The target is a DUF1840 domain-containing protein from Burkholderiales.

Target sequence: MLYKFKSKATGDLIMLEPQGRQILQIMGKEPSAKGIVLASEMPQAIKALQEAVVREEAELEAAQQATQDQAAQETAHKSSAHHISLRQRVVPFIDMLQRAHAENVDVVWGV

Starting nanobody (VHH) binder, numbered sequentially along the chain: QVQLVESGGGLVQPGGSLRLSCAASGFSLDDYNVYLMGWFRQAPGQGLEAVAAIYGDDGSTYYADSVKGRFTISRDNSKNTLYLQMNSLRAEDTAVYYCAAQLRDYSSSYGFLLYWGQGTLVTVSS

This is the structural model for those sequences.
Amino acid sequence: MLYKFKSKATGDLIMLEPQGRQILQIMGKEPSAKGIVLASEMPQAIKALQEAVVREEAELEAAQQATQDQAAQETAHKSSAHHISLRQRVVPFIDMLQRAHAENVDVVWGV
Amino acid sequence: QVQLVESGGGLVQPGGSLRLSCAASGFSLDDYNVYLMGWFRQAPGQGLEAVAAIYGDDGSTYYADSVKGRFTISRDNSKNTLYLQMNSLRAEDTAVYYCAAQLRDYSSSYGFLLYWGQGTLVTVSS
């Protein structure tokens, strides 16, 4: 399943289902087949996404520092690399929200 | 300007292998404006399924659960080509496979552009 986010202020943004669900949950949205982020919600949504990125990166760095075996660190890092980085997925979506908010238009999906 | 051209589809027996190619023109695969490149498929009477993808910013990969361990996505920047190596093929892998690219377009008020190839048919049949 794909999430296709649409706004009058931007072109469409496709996200693969695991990352799209995660982003919706961080914003407090149901990861349903369709929905909306109102222009009025976007500052809070952007803040929530930015804080989640900071939290995940801090947790990953702490986990890497706790491992003393270099081979185990590299293996754990590879396992974390199979977990797609939140920062790399959030930045394009934050860009979309910022543009939509500046134009006072909504972001929708599933429609 | 931007074009994606798939090749490498065909008929193969179950357990066989194929390598799909997607030649890109009008942009470089390693350009930081590339957000996502990937392979998508559509079986007859089915919806579109994401098969595998490479994220442009750090090169991390995604695989659908149905293909993990059997398919490998890769790119060759010198040939500006995206690949899908498909091993241990099964009948349920039969589909039209599409290459797609999602680029940031700073010359446009939309900010993102989505491009699709025309597709290449893969048939897995004994």

All structures and binding outcomes described here are computational predictions, not measurements.

The first mutant carries Y62F, which removes a hydroxyl from CDR2. The starting design, which serves as the template, has no reliable pose, so its contacts cannot be assigned. Y62F has essentially no effect on predicted binding. The pose remains uncertain, and the substitution is not kept.

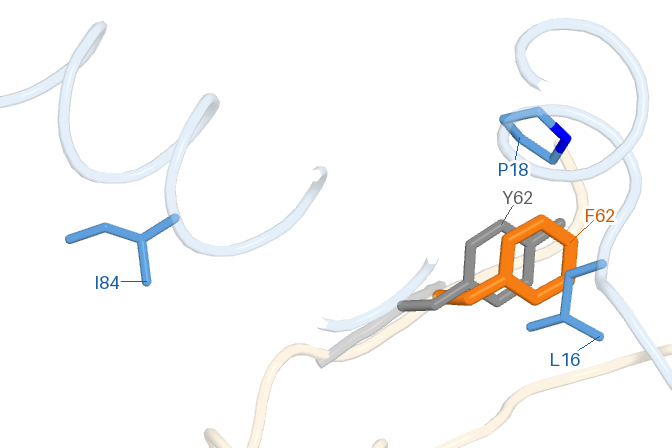
Y62F with target L16, P18 and I84; in close-ups the old side chain is gray, the new one orange and target residues blue. Throughout, dashed lines are the polar contacts of just the one model drawn; the text counts only contacts that most of the models share.

D57W/Q102W replaces polar residues in CDR2 and CDR3, neither with known partners, with tryptophans. This mutant's predicted affinity is lower than the template's. No dependable pose emerges, and the effects of the two substitutions cannot be separated.

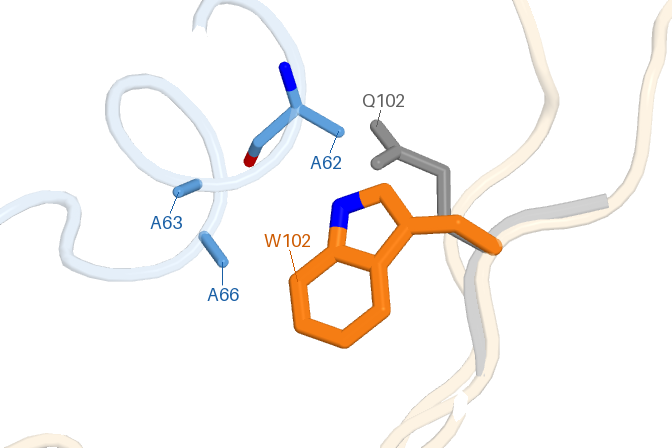
Q102W with target A62, A63 and A66, the old binder laid onto the new pose.

G111S adds a small polar side chain at a CDR3 position whose contacts are unresolved. The mutant is predicted to perform on par with the template. Its placement is also uncertain, and glycine stays.

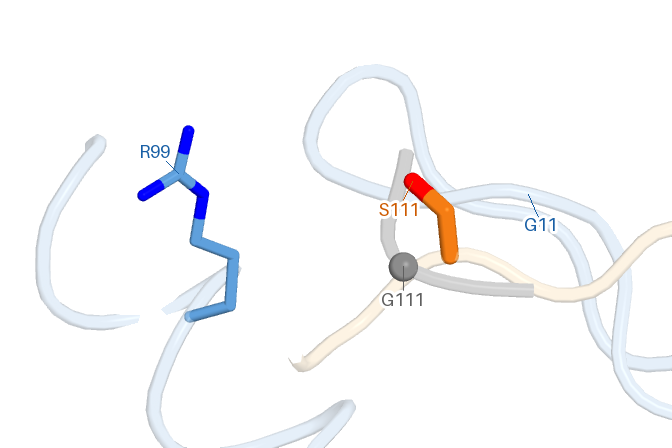
G111S with target G11 and R99.

Y55H exchanges a CDR2 tyrosine of undetermined contacts for a smaller, more polar ring. The computed binding verdict is unfavorable. There is no trustworthy structure to explain it.

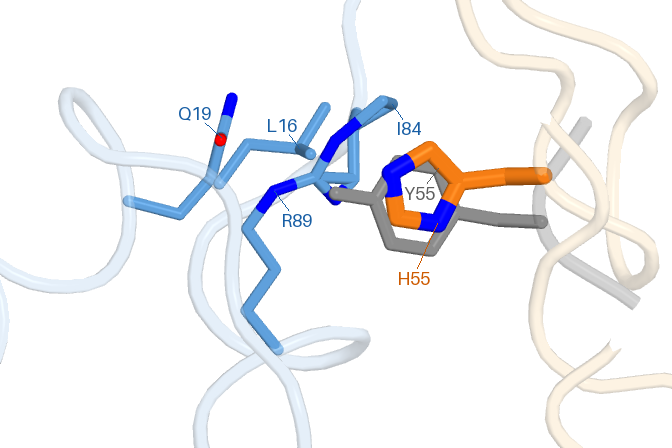
Y55H with target L16, Q19, I84 and R89.

S60F/F112R adds an aromatic ring to CDR2 and replaces one in CDR3 with a positive charge. Neither original residue has assignable contacts. The predicted outcome is a loss of binding, which cannot be traced to either substitution or to a defined pose.

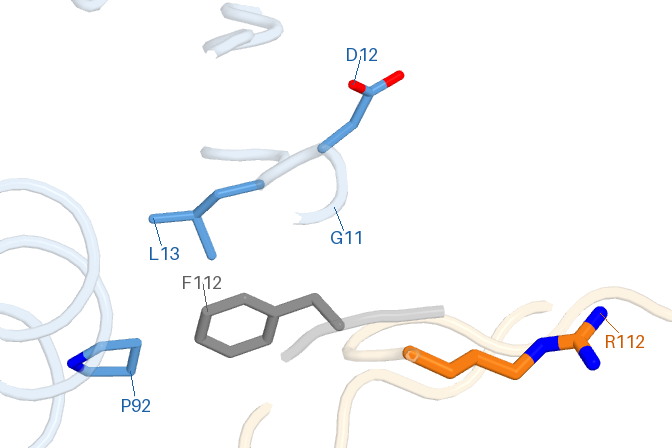
F112R with target G11, D12, L13 and P92.

Y55L returns to the CDR2 tyrosine, this time with an aliphatic replacement. The binder carrying it underperforms the template in modelled binding. The pose is still unresolved, but the histidine and leucine results together suggest that tyrosine's large ring or its hydroxyl matters here.

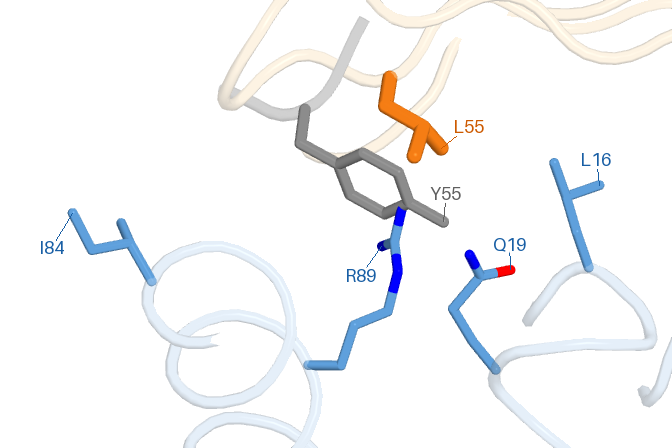
Y55L with target L16, Q19, I84 and R89.

R104Y replaces a flexible, charged CDR3 residue, again without known partners, with a neutral aromatic one. It improves predicted binding, and the mutant becomes the template. The complex now has a defined pose, in which binder Y104 lies against D95 on a target helix and hydrogen-bonds to it. Arginine could in principle pair with this aspartate, so the advantage probably comes from combining a rigid packing surface with a hydrogen-bonding group.

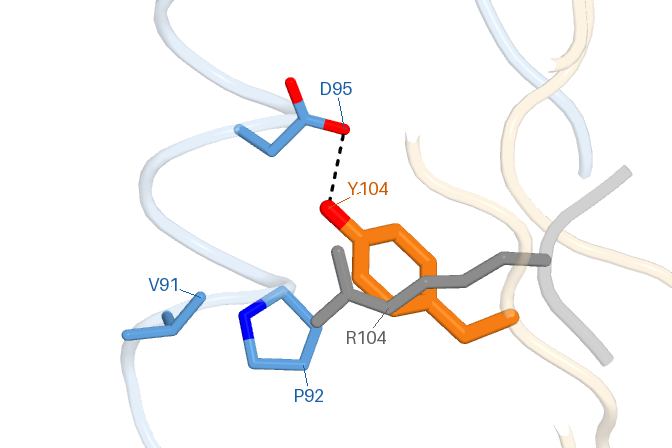
R104Y with target V91, P92 and D95.

F112A trims a CDR3 side chain that contacts target G11, L13, P92 and M96. The mutant's computed affinity is much higher than the template's, and F112A is carried forward with R104Y. Alanine retains the contacts with target G11 and L13. Binder Y35, L36 and F40 gain packing against target R89, I14 and L16, respectively, while binder S109 loses a backbone hydrogen bond to target R99. The bulky ring may have kept the rest of the binder from settling against the target.

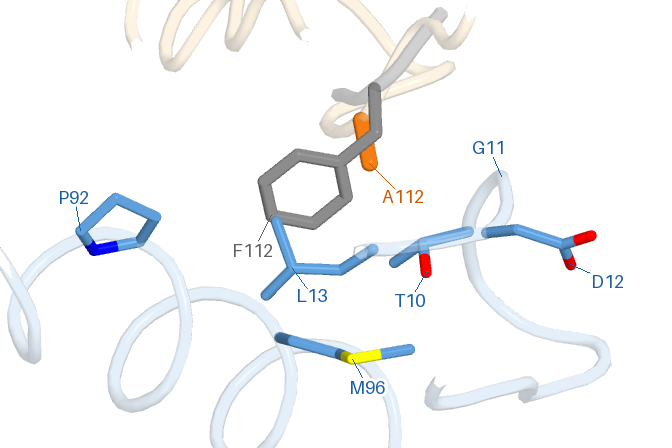
F112A with target T10, G11, D12, L13, P92 and M96.

L113E puts an acid in place of the neighboring CDR3 leucine, which has no persistent target contact. The mutant is expected to perform about as well as the template and is not retained. The glutamate only grazes target D12, consistent with a position that contributes little to the interface.

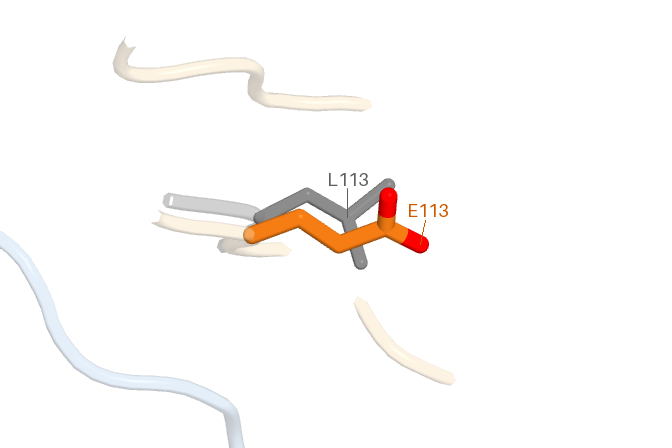
L113E, with no target residue near enough to draw.

L114M replaces a branched CDR3 side chain resting on target strand residue I14 with a longer, more flexible one. The predicted verdict is strongly unfavorable. Methionine still meets target I14, but binder L36 and F40 lose their packing on target I14 and L16. Binder A50, A53 and Y55 instead gain packing on target L2, L16 and Q19. Leucine's shape may therefore help set how the binder sits along the strand.

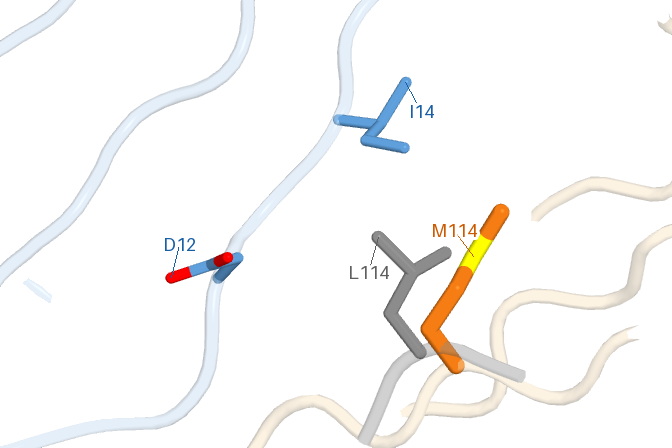
L114M with target D12 and I14.

S60E introduces a negative charge at a CDR2 serine that lightly brushes target R89. The modelled outcome is a large loss of binding. The glutamate forms a salt bridge with R89, yet binder L36 loses contact with target I14. These changes do not readily explain the size of the loss, but they show that a new charge pair need not be a net gain.

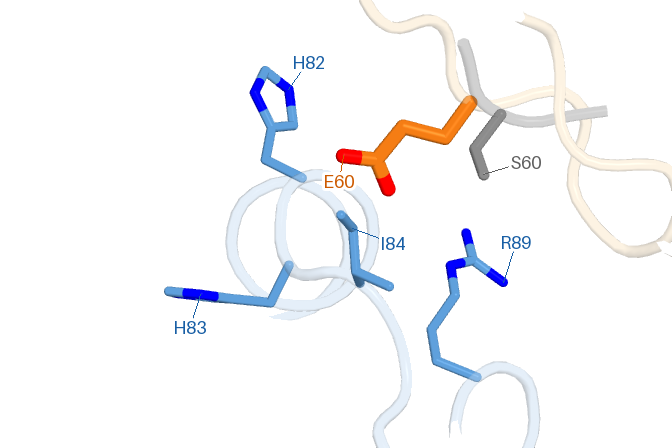
S60E with target H82, H83, I84 and R89.

D105K/Y106V alters adjacent CDR3 residues. Binder D105 makes only marginal contact with target R99, whereas Y106 lies against target V91, P92 and D95 and has a backbone hydrogen bond to R99. This binder falls far short of the template in predicted binding. Neither new residue holds a target contact. Binder Y104 loses its packing on target L13 and its hydrogen bond to the P92 backbone, and binder F40 leaves target L16. Loss of the ring is a plausible cause, although a lysine near target R99 could also be repulsive.

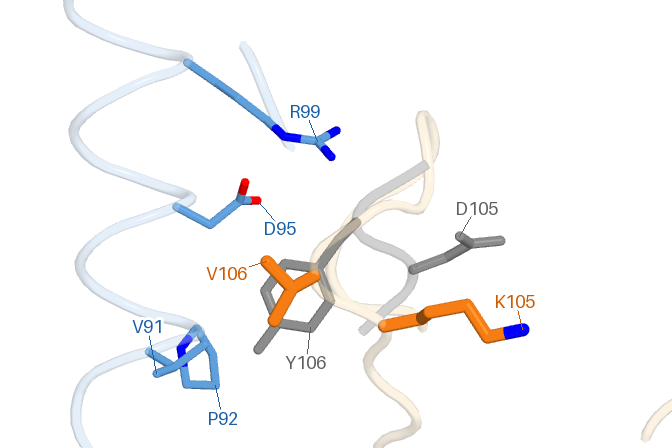
D105K/Y106V with target V91, P92, D95 and R99.

Y106L changes only the tyrosine that covers target V91, P92 and D95. It greatly weakens predicted binding. Leucine keeps the D95 contact and the backbone hydrogen bond to target R99 but no longer packs against V91 or P92. Binder Y104 loses its contact with target L13 and its hydrogen bond to the M96 backbone, and binder F40 again leaves target L16. This helical patch appears to need a broad ring, with hydrophobicity alone being insufficient.

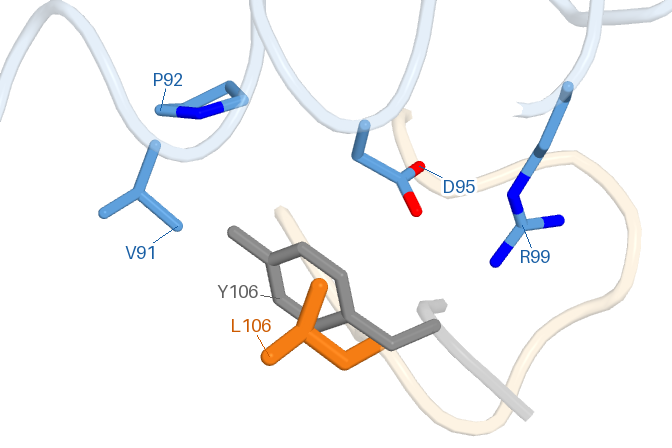
Y106L with target V91, P92, D95 and R99.

Y104R restores the original arginine while retaining F112A. In the template, the tyrosine contacts target L13, P92 and D95 and hydrogen-bonds to D95 and the backbones of P92 and M96. The mutant's predicted affinity is far lower. Arginine finds no lasting partner, the pose shifts, and binder Y35, F40 and Y106 lose packing on target R89, L16 and V91. Y104 thus seems to anchor the wider interface.

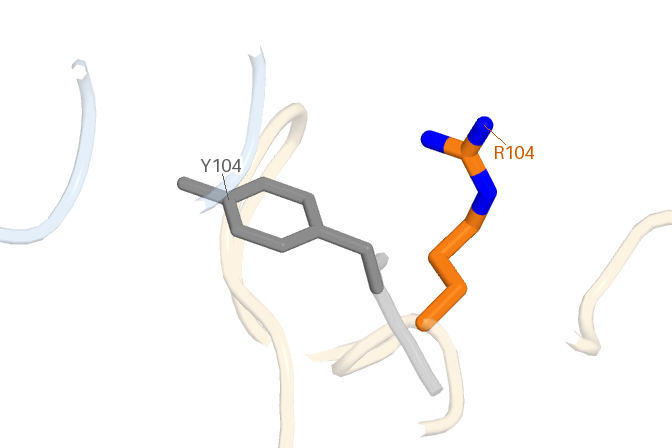
Y104R, the old binder laid onto the new pose, with no target residue near enough to draw.

Y62T shortens a CDR2 side chain that now rests on target loop residues L16 and P18. The mutant is predicted to perform worse than the template. Threonine scarcely reaches L16 and loses P18. Since phenylalanine is tolerated here in the starting design, the ring probably matters more than the hydroxyl.

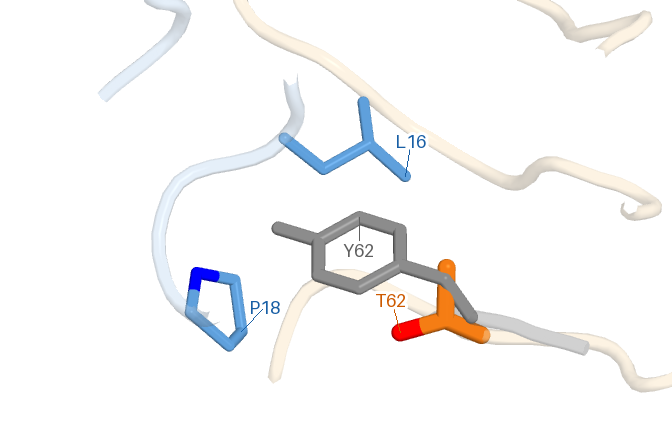
Y62T with target L16 and P18.

Y55K/G111A combines CDR2 and CDR3 substitutions. Binder Y55 lies against target L16 and R89 and hydrogen-bonds to Q19, while binder G111 just skims target R99. The computed verdict is strongly unfavorable, and the binder can no longer be placed reliably. Replacing the ring with a positive charge beside R89 is a likely cause, in line with the other Y55 mutants, but an effect of G111A cannot be excluded.

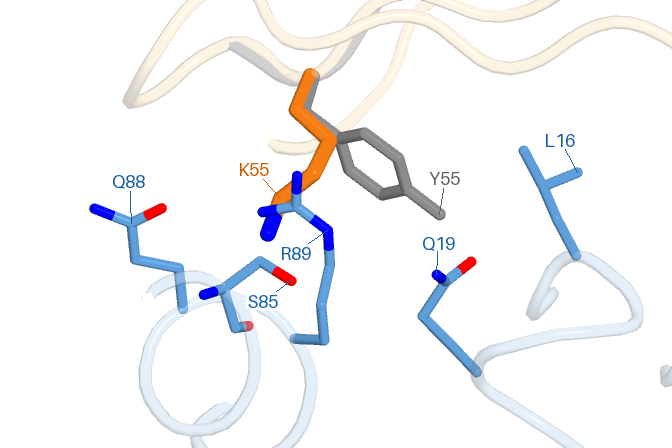
Y55K with target L16, Q19, S85, Q88 and R89, the mutant laid onto the template's pose.

Y32K/L36F changes CDR1, where Y32 has no consistent target contact and L36 sits against target I14 and L16. The predicted outcome is improved binding, and both substitutions are kept. K32 remains unengaged, and F36 covers the same target pair as leucine. Binder Y35 gains packing on target L13 and M15, and binder L48 on target L2. Binder F40, D57 and Q102 lose packing on target L16, Q88 and I14, respectively. The larger ring may fit this hydrophobic surface better, although neither substitution is tested alone.

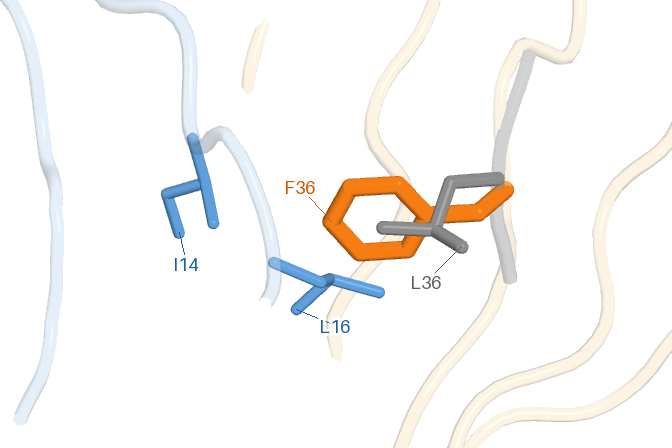
L36F with target I14 and L16.

The best design overall is Y32K/L36F/R104Y/F112A. It has a confidently modelled interface and is predicted to bind far better than the starting design.

Final sequence: QVQLVESGGGLVQPGGSLRLSCAASGFSLDDKNVYFMGWFRQAPGQGLEAVAAIYGDDGSTYYADSVKGRFTISRDNSKNTLYLQMNSLRAEDTAVYYCAAQLYDYSSSYGALLYWGQGTLVTVSS

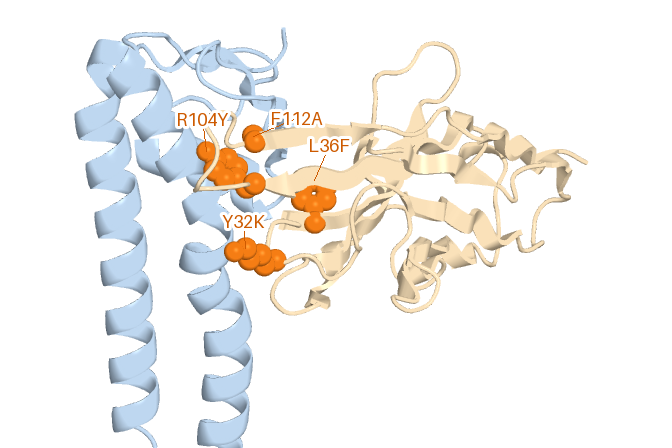
The final complex, with the target pale blue, the binder pale orange and side chains that differ from the start as orange spheres.

The predictions favor a binder that covers both the target's helical patch around P92 and D95 and its hydrophobic stretch from L13 to L16. On the helix, they favor tyrosines at binder positions 104 and 106, which combine broad packing with hydrogen bonds. Along the stretch, they favor leucine at binder position 114, tyrosine at 55, an aromatic ring at 62 and, tentatively, phenylalanine at 36. A small residue is preferred at 112, where alanine fits against target G11 and L13 and shares a backbone hydrogen bond with G11.

In the final model, binder Y35 bridges the two regions, framework residues F40, L48 and W116 together cover target L2 and I14, and binder D57, D58 and S60 engage target R89 through salt bridges and a hydrogen bond. Most of these positions are not tested individually.

The predictions argue against removing the rings at binder positions 55, 62, 104 and 106, or keeping a bulky one at 112. They also disfavor methionine at 114 and glutamate at 60, each of which makes a plausible local contact while packing is lost elsewhere.